The target is an SRPBCC family protein from bacteria: MPLTLFQGLTSPEQVLSPHRLAREQIVPIPLECVFDFFADAGNLESITPPWLNFRIVTPRPIEMRQGTLIDYVIRWSGIPLRWRTEIREWNPPHKFVDVQLIGPYRLWHHLHEFEECEVGGKPATRMRDVVHYALPATGVSWLAHDLVVRKDLGRIFDFRRDAIDACFGMKGGDANQRIHAQNNA

The starting nanobody, numbered sequentially along its chain: EVQLQASGGGLVQAGGSLRLSCAASGRTLKFFSVAWFRQAPGKEREFVTAIAWIDGSTSYTDSVKGRFTISRDNAKNTVYLEMNSLKPEDTAVYYCATAIAGNPRGSSFERFKTYWGQGTQVTVSS

Here is the predicted structure of the unmutated complex.
């Protein structure tokens, strides 16, 4: 089964010391509205960097629930890569977990958490992303995947943060945008 | 996938009015902004106006403020552009476009994946 050589592990405890990426972001939108955004898998294309050419190939509509499988393609250095994700946990409106079943990682486990909070006395949402990952780098170039992959993931999640801030409001990584100037409708 | 159908273009005398429509299908627009862009002959496509679906906020380029009004009809999944006091320099092909954005600025349509409708011709005669 040549195409199954990259069947990944799906739990962080299956790897001795997985890498960890964690991001937290507050958006000035109520919890249920934010979760509704992520409940539509098609919206993920809009917050993924354009240089990945991310495209969902699973036929739509996609019903998001525990066990849902999502197939997509990205282009990495010109090479199309197919990726299969499973929604391992689905606990609206507070949490979901997606894992890679088939793809470029040995381990990919992505926890999404959403929690009510307030900004300036108004309803808001605290979002957390926690990714545990491991590379299949045995026999690959000694150029450490940690230097390249960690930077690439950082750039991907920086884009995601900025895209979400632009989508939902003016808070996050662009504190210098003037809210009053942007309200000249 | 979002599909956009723009309509309502035509020929009108200076000072006249037109109403453009942009009907969306395929997905709810809940998190989208819908914009109008225009492209005059020999010029680059430029931002005209946009409306964010989530809160109805709008943005207009300076040359159309006070003359153009963008609005939405949630039930019909449709955006309208009311164009009044039309000038010959408003002559262009008008395109509707949409992107997932809560801020209805032209820059949102540069940063996010943007879905484009077919153009509709607006011609304003002297």
């Amino acid at each position: 089964m040549p195409l199954t050589l990259f069947q990944g592990l799906t739990s962080p405890e299956q790897v001795l010391s997985p890498h960890r990426l964690a991001r937290e972001q507050i958006v000035p939108i109520p919890l249920e509205c934010v979760f509704d955004f992520f409940a539509d898998a098609g919206n993920l294309e809009s917050i993924t960097p354009p240089w990945l050419n991310f495209r969902i190939v699973t036929p739509r509509p996609i019903e998001m629930r525990q066990g849902t499988l999502i197939d997509y393609v990205i282009r990495w250095s010109g090479i199309p890569l197919r990726w299969r994700t499973e929604i391992r946990e689905w606990n609206p409106p507070h949490k979901f977990v997606d894992v890679q079943l088939i793809g470029p990682y040995r381990l990919w486990h992505h926890l999404h958490e959403f929690e009510e909070c307030e900004v300036g006395g108004k309803p808001a949402t605290r979002m957390r992303d926690v990714v545990h990952y491991a590379l299949p780098a045995t026999g690959v170039s000694w150029l450490a995947h940690d230097l390249v992959v960690r930077k690439d993931l950082g750039r991907i999640f920086d884009f995601r943060r900025d895209a979400i801030d632009a989508c939902f409001g003016m808070k996050g990584g662009d504190a210098n945008q003037r809210i009053h100037a942007q309200n000249n409708a | 996938e979002v599909q956009l159908q723009a309509s309502g273009g035509g020929l009108v005398q200076a000072g006249g009015s037109l109403r453009l429509s942009c009907a969306a299908s395929g997905r709810t627009l809940k998190f989208f902004s819908v914009a109008w862009f225009r492209q005059a002959p020999g010029k680059e496509r430029e931002f005209v106006t946009a409306i964010a679906w989530i809160d109805g906020s709008t943005s207009y380029t300076d040359s159309v403020k006070g003359r153009f009004t963008i609005s939405r009809d949630n039930a019909k999944n449709t955006v309208y552009l009311e164009m009044n006091s039309l000038k010959p320099e408003d002559t262009a092909v008008y395109y509707c476009a949409t992107a997932i954005a809560g801020n209805p600025r032209g820059s949102s349509f540069e940063r996010f994946k943007t879905y484009w409708g077919q153009g509709t011709q607006v011609t304003v005669s002297s």

Every structure and outcome described here was computed, so all statements about binding are predictions rather than measurements.

## Mutant 1

The nanobody received Val34 to Thr in CDR1, with Gly102 to Ser and Phe112 to Tyr in CDR3. Val34 had no stable target contact, Gly102 made a backbone hydrogen bond with the target's Cys167, and Phe112 lay against its Ala163 and Ala166.

The set was expected to help binding and became the working design. Thr34 stayed out of contact, Ser102 hydrogen-bonded to the target backbone at Ala166 and Gly169, and Tyr112 kept the alanine packing while bonding to the backbone of Asp162. The added hydroxyls plausibly anchored CDR3, though no mutation was isolated.

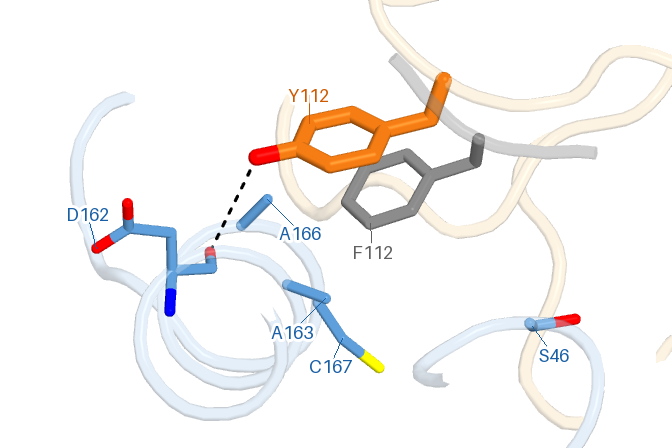
Phe112 to Tyr near the target's Asp162, Ala163 and Ala166, with the old side chain gray, the new one orange and target residues blue. These views use one predicted model apiece and draw its polar contacts as dashes; only those that persist from model to model count as bonds in the text.

## Mutant 2

This mutant combined Phe31 to Arg, Trp53 to Met in CDR2, and Ile100 to Phe. On the target, Phe31 touched Asp36 and Phe37, Trp53 touched Cys33, Cys167 and Phe168, and Ile100 touched Phe37, Ser46 and Cys167.

These changes were expected to hurt badly and were dropped. No reliable pose emerged. A charge and two reshaped side chains may have been too much for this largely hydrophobic patch.

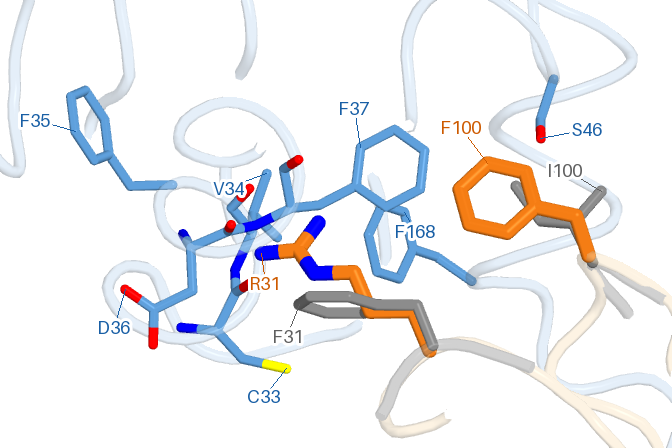
Phe31 to Arg and Ile100 to Phe, laid onto the earlier pose near the target's Asp36, Phe37 and Ser46.

## Mutant 3

Next came Phe32 to Arg, Ser102 to Asn and Asn103 to Phe. Phe32 grazed the target's Asn43 and Ser46, Ser102 bonded to its backbone at Ala166 and Gly169, and Asn103 brushed its Lys171.

The trio was rejected, being expected to hurt severely. The complex could not be modelled with confidence; disruption of serine's close fit to the target backbone was one possible cause.

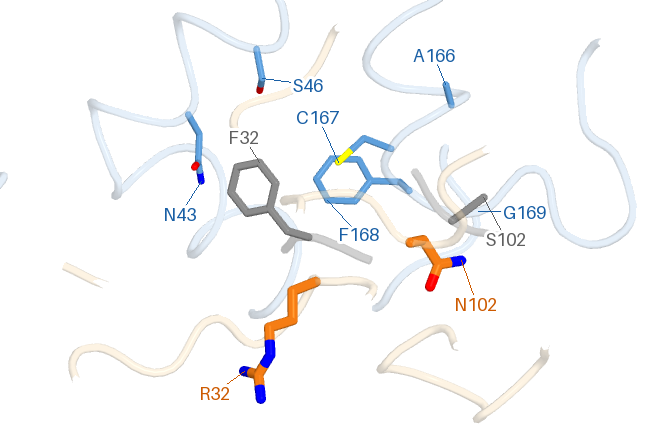
Ser102 to Asn and Phe32 to Arg near the target's Asn43, Ser46, Ala166 and Gly169.

## Mutant 4

Ala101 to Gly removed a CDR3 methyl group from a residue that only skimmed the target's Ala166 and Cys167.

This was expected to help, and the mutant became the working design. Gly101 made the same light contacts, but Phe31 now reached the target's Ile29 and Cys167, and Asp55 paired with its Lys171. Phe31 left the target's Asp36, and the salt bridges of Arg27 and Lys30 were lost. Glycine's small size or backbone freedom probably let the loops settle differently.

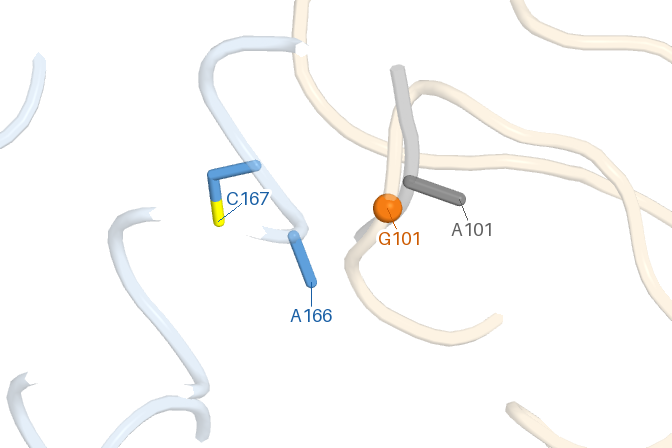
Ala101 to Gly beside the target's Ala166 and Cys167.

## Mutant 5

Ser108 to Tyr put an aromatic ring at a CDR3 position with no lasting target contact.

The mutation was expected to hurt and was not kept. Tyr108 only grazed the target's Ala166 and Cys167, and the pose shifted. Phe31 traded the target's Ile29 and Cys167 for Asp36 and Asp40, while Arg27 exchanged its bond to Ser46 for a salt bridge with Asp40. In this loop, the ring apparently cost more hydrophobic packing than it added.

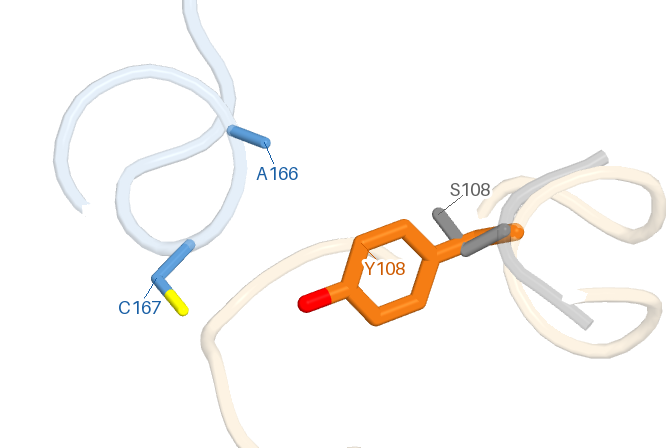
Ser108 to Tyr near the target's Ala166 and Cys167, with the old binder laid onto the new pose.

## Mutant 6

Arg27 to His was joined by Arg111 to Lys and Tyr112 to Ile. Arg27 hydrogen-bonded to the target's Gly42, Asn43 and Ser46, Arg111 formed a salt bridge with its Asp162, and Tyr112 covered its Phe159, Ala163 and Ala166.

Together they were expected to hurt greatly, so the working design stood. No dependable pose was found. Histidine lacks arginine's reach and isoleucine lacks tyrosine's ring and hydroxyl, so several anchors may have failed at once.

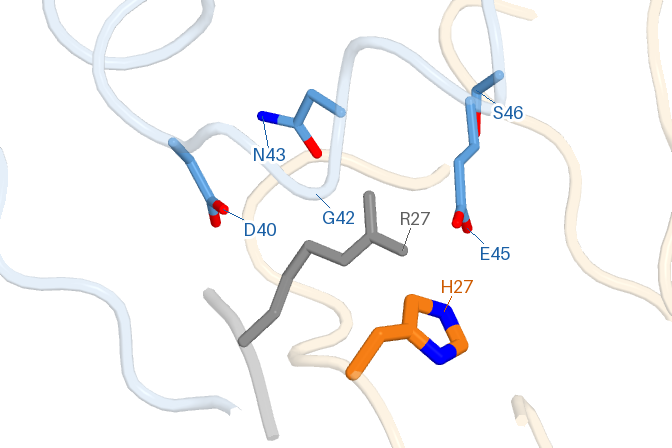
Arg27 to His near the target's Gly42, Asn43 and Ser46.

## Mutant 7

Asp55 to Glu lengthened the CDR2 side chain that formed a salt bridge with the target's Lys171.

Though conservative, the change was expected to hurt and was discarded. Glu55 found no stable partner, and the pose shifted, taking Phe31 off the target's Ile29 while Trp53 gained its Cys33 and Phe168. The extra methylene probably misplaced the carboxylate.

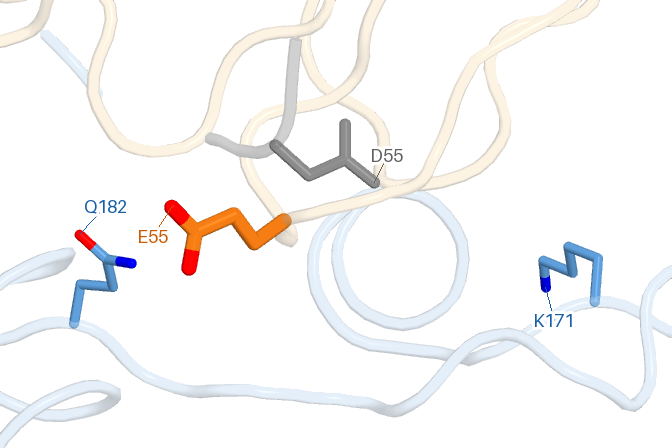
Asp55 to Glu near the target's Lys171 and Gln182.

## Mutant 8

Three CDR3 mutations came together: Ala99 to Val, Gly106 to Pro and Ser108 to Tyr. None of the old residues held a stable target contact.

The combination was expected to help greatly and became the working design. Tyr108 rested against the target's Ala166, and Tyr115 gained a hydrogen bond to its Ser46; Val99 and Pro106 stayed off the target. Since Tyr108 alone had been unfavorable, one or both companions evidently mattered. Proline and β-branched valine restrict the backbone and may have held the loop in a shape that accommodated the ring.

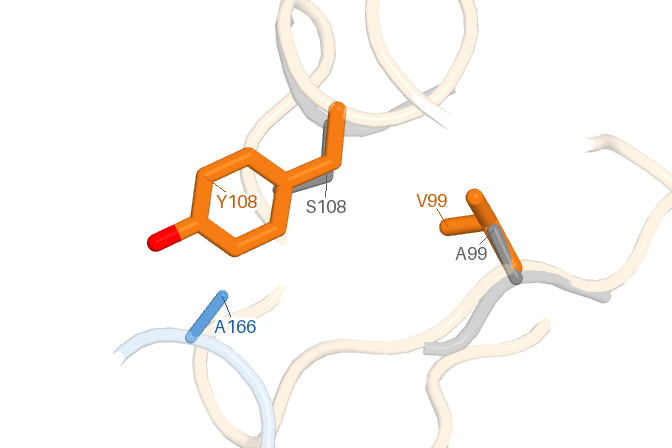
Ser108 to Tyr and Ala99 to Val, with the target's Ala166.

## Mutant 9

This mutant carried Ile100 to Ser, Arg111 to Lys and Tyr115 to Ala. Ile100 sat against the target's Ser46, Ala163 and Cys167, Arg111 paired with its Asp162, and Tyr115 bonded to its Ser46.

Expected to hurt considerably, the set was abandoned. Its placement on the target was uncertain. Serine and alanine removed much side-chain bulk, which likely mattered, but the lysine's share could not be separated.

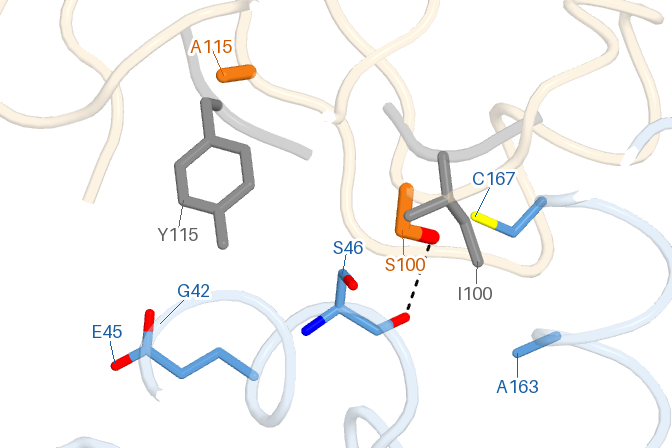
Ile100 to Ser and Tyr115 to Ala near the target's Ser46, Ala163 and Cys167.

## Mutant 10

Tyr115 to Ala was then made alone, removing the side chain that hydrogen-bonded to the target's Ser46.

This was enough for the mutant to be expected to hurt badly, and it was dropped. Ala115 lost touch with the target, and Arg27 lost its packing on the target's Gly42 and its bonds to Asn43 and Ser46. New CDR1 contacts with the target's Asp36 and Asn43 did not compensate. The tyrosine seemed to support Arg27 as well as making its own bond.

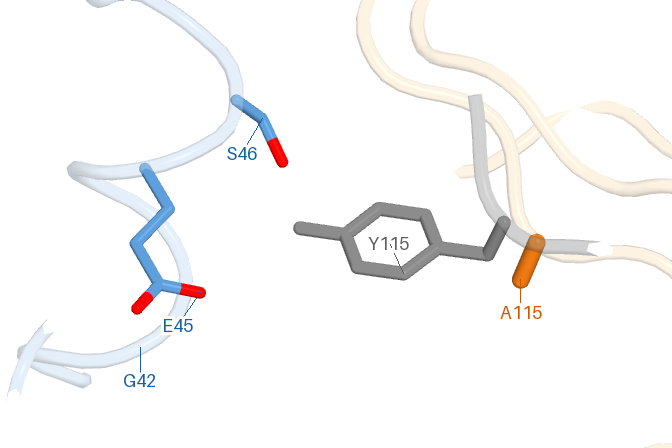
Tyr115 to Ala near the target's Gly42, Glu45 and Ser46.

## Mutant 11

The mutations were Phe32 to Gln, Tyr112 to Trp and Tyr115 to Leu. Phe32 and Tyr115 met the target's Ser46, while Tyr112 lay across its Phe159, Ala163 and Ala166 and bonded to the Asp162 backbone.

They were expected to hurt sharply and went no further. The pose was unresolved. Leucine cannot replace Tyr115's hydrogen bond, and tryptophan may have been too broad for the space at 112.

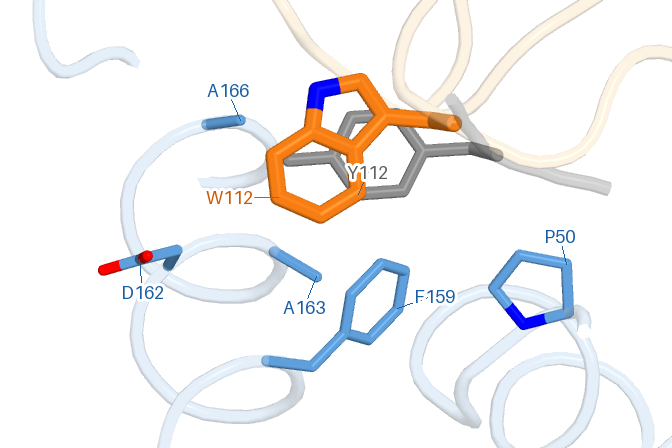
Tyr112 to Trp near the target's Phe159, Asp162, Ala163 and Ala166.

## Mutant 12

Arg27 to Lys accompanied Phe31 to Ile and Gly101 to Ile. Arg27 engaged the target's Asp40, Gly42, Asn43, Glu45 and Ser46, despite the like charge of its nearby Arg60. Phe31 nestled among the target's Ile29, Phe37, Cys167 and Phe168, and Gly101 skimmed Ala166 and Cys167.

The working design stayed, as these mutations were expected to hurt heavily. No trustworthy pose resulted. Lysine cannot reproduce arginine's spread of hydrogen bonds, and isoleucine may have crowded a position where glycine had outdone alanine.

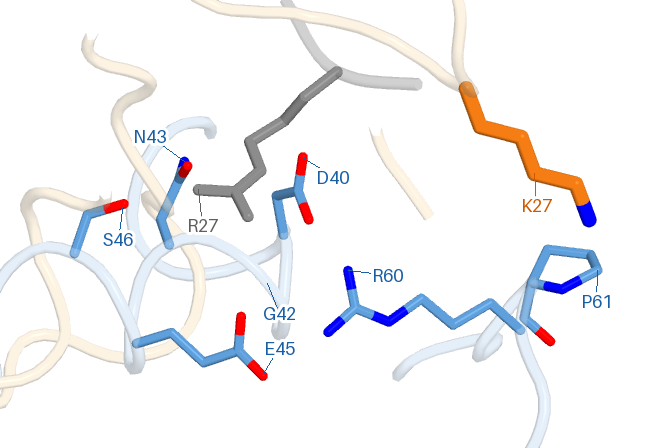
Arg27 to Lys, laid onto the earlier pose near the target's Asn43, Glu45, Ser46 and Arg60.

## Mutant 13

Lys30 to Arg altered a CDR1 residue that just brushed the target's Cys33.

The swap was expected to make little difference and was not adopted. Arg30 made the same faint contact, suggesting that either basic side chain suited this peripheral position.

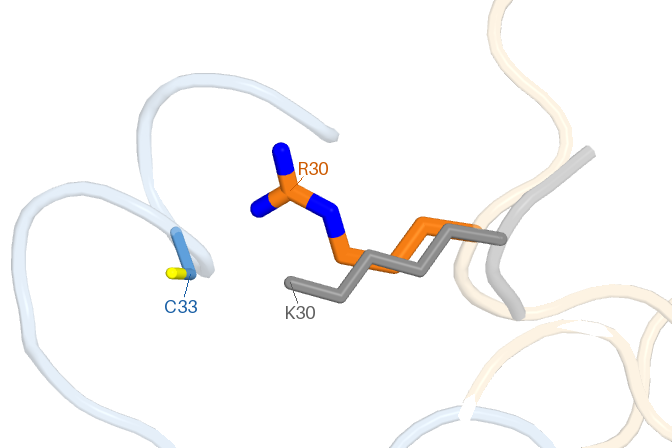
Lys30 to Arg beside the target's Cys33.

## Mutant 14

Lys30 to Ser came with Tyr112 to Phe and Lys113 to Asn. Lys30 grazed the target's Cys33, Tyr112 packed and bonded along its 159–166 stretch, and Lys113 leaned on its Glu45.

The group was expected to hurt a great deal and was set aside. The nanobody docked differently, with Ser30 out of contact, Phe112 on the target's Ile29, Cys33, Phe37 and Phe168, and Asn113 bonded to its backbone at Ala166 and Cys167. Phe112 had occupied the usual site in the starting design, so losing the hydroxyl seemed an incomplete explanation.

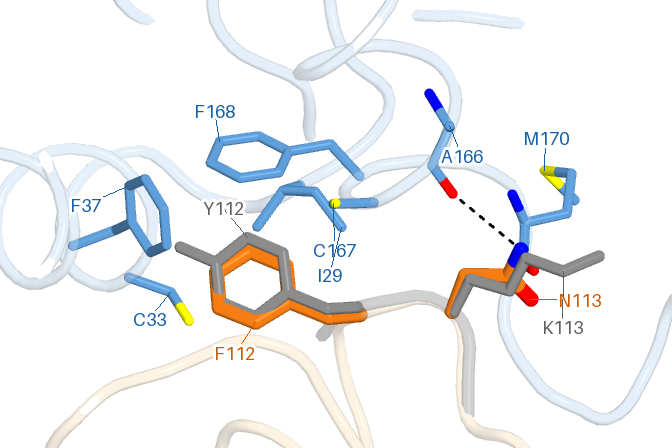
Tyr112 to Phe and Lys113 to Asn near the target's Phe37, Cys167 and Phe168, with the old binder laid onto the new pose.

## Mutant 15

Here the mutations were Phe32 to Trp, Asp55 to Tyr and Ile100 to Val. Phe32 touched the target's Ser46, Asp55 by now had no stable partner, and Ile100 contacted the target's Ser46, Ala163 and Cys167.

These were expected to hurt substantially and were not retained. Trp32 kept the target's Ser46, Tyr55 grazed its Ile29, and Val100 no longer reached its Ala163. The pose shifted, breaking Tyr115's hydrogen bond and Arg27's packing on the target's Gly42. A smaller residue at 100 and a larger one at 32 may have unsettled the fit.

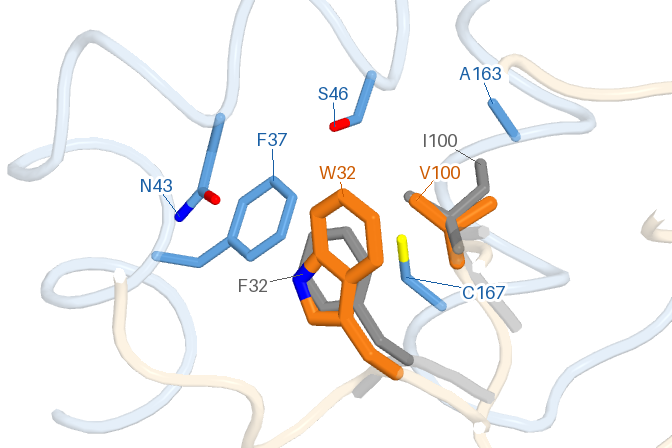
Ile100 to Val and Phe32 to Trp near the target's Ser46, Ala163 and Cys167.

## Mutant 16

Ile100 to Gln put an amide in place of the hydrocarbon that lay against the target's Ser46, Ala163 and Cys167.

By itself it was expected to hurt severely, and it was rejected. No convincing pose remained. Burying a polar group on this mostly nonpolar surface was probably costly, in keeping with the serine-containing mutant.

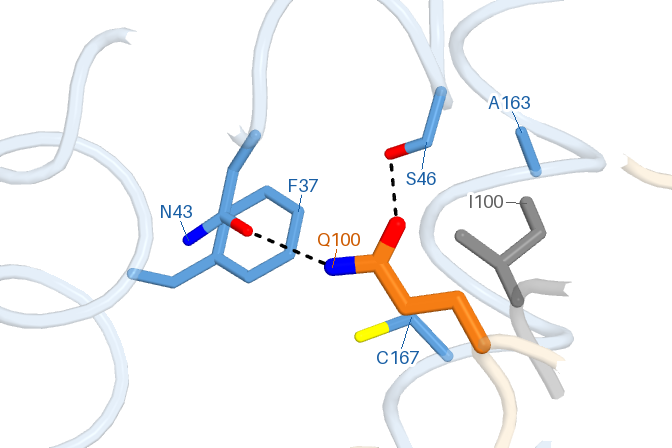
Ile100 to Gln near the target's Ser46, Ala163 and Cys167.

## Mutant 17

Ser57 to Asp added a negative charge at a CDR2 position without a stable target contact.

It was expected neither to help nor to hurt, and the working design was unchanged. Asp57 also found no partner, presumably remaining in solvent.

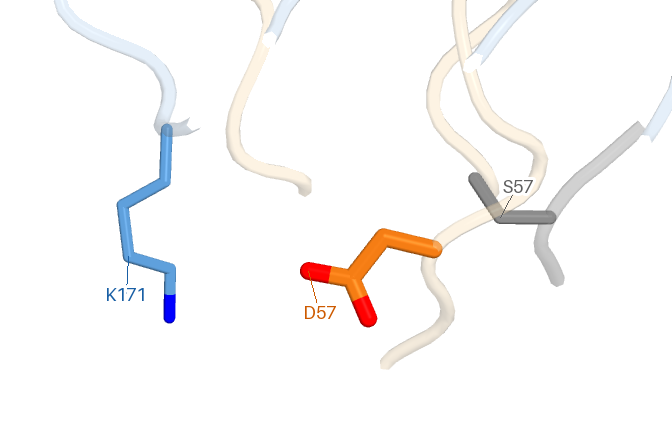
Ser57 to Asp, with the target's Lys171.

## Mutant 18

Phe31 to Met was combined with Asn103 to Asp and Tyr115 to Asn. Phe31 sat among the target's Ile29, Phe37, Cys167 and Phe168, Asn103 had no lasting contact, and Tyr115 bonded to the target's Ser46.

This set was expected to hurt badly and was dropped. The nanobody could not be placed reliably. Losing Tyr115 might have sufficed, given the alanine result, although flexible methionine may also have been a poor substitute for the ring at 31.

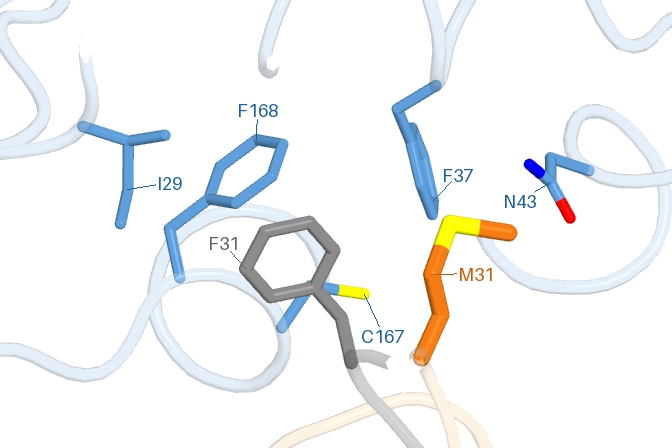
Phe31 to Met, laid onto the earlier pose near the target's Ile29, Phe37, Cys167 and Phe168.

## The final design

Mutant 8 was the best overall, with a confidently modelled interface and predicted binding far better than the start. It carried Val34 to Thr, Ala99 to Val, Ala101 to Gly, Gly102 to Ser, Gly106 to Pro, Ser108 to Tyr and Phe112 to Tyr.

Its sequence: EVQLQASGGGLVQAGGSLRLSCAASGRTLKFFSTAWFRQAPGKEREFVTAIAWIDGSTSYTDSVKGRFTISRDNAKNTVYLEMNSLKPEDTAVYYCATVIGSNPRPSYFERYKTYWGQGTQVTVSS

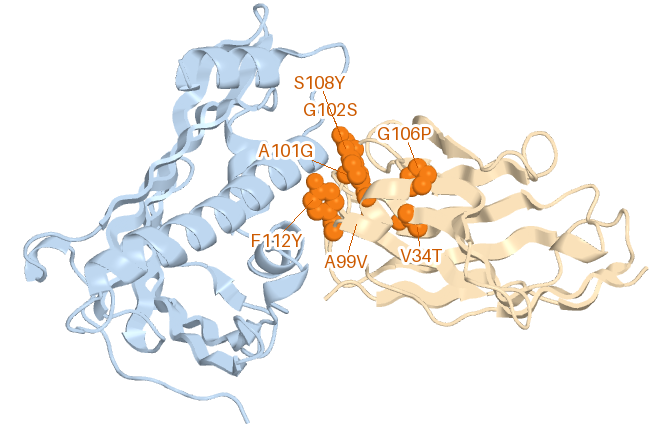
The final complex, with the target pale blue, the binder pale orange and side chains that differ from the start as orange spheres.

## What the target wants

The predictions favored a hydrophobic center with polar anchors around it. In the center, the binder's Ile100 met the target's Ala163 and Cys167, and its Phe31 met Ile29, Phe37 and Phe168. Around the target's Ser46, the favored residues were Tyr115 and Arg27 for hydrogen bonding and Phe32 for packing. Single mutations supported the need for Ile100 and Tyr115; evidence for the others came from contacts and combined mutations.

Along the target's 159–169 stretch, the models favored tyrosine at binder position 112, arginine at 111 facing Asp162, glycine at 101 and serine at 102 for backbone hydrogen bonds. Tyr108 was favored only in the company of Val99 and Pro106, a sign that loop shape mattered alongside direct contact.

The predictions argued against a polar residue at binder position 100, removing the tyrosine at 115, lengthening Asp55 while it paired with the target's Lys171, and replacing several anchors at once. Positions 30 and 57 tolerated the single changes tried but offered no predicted gain.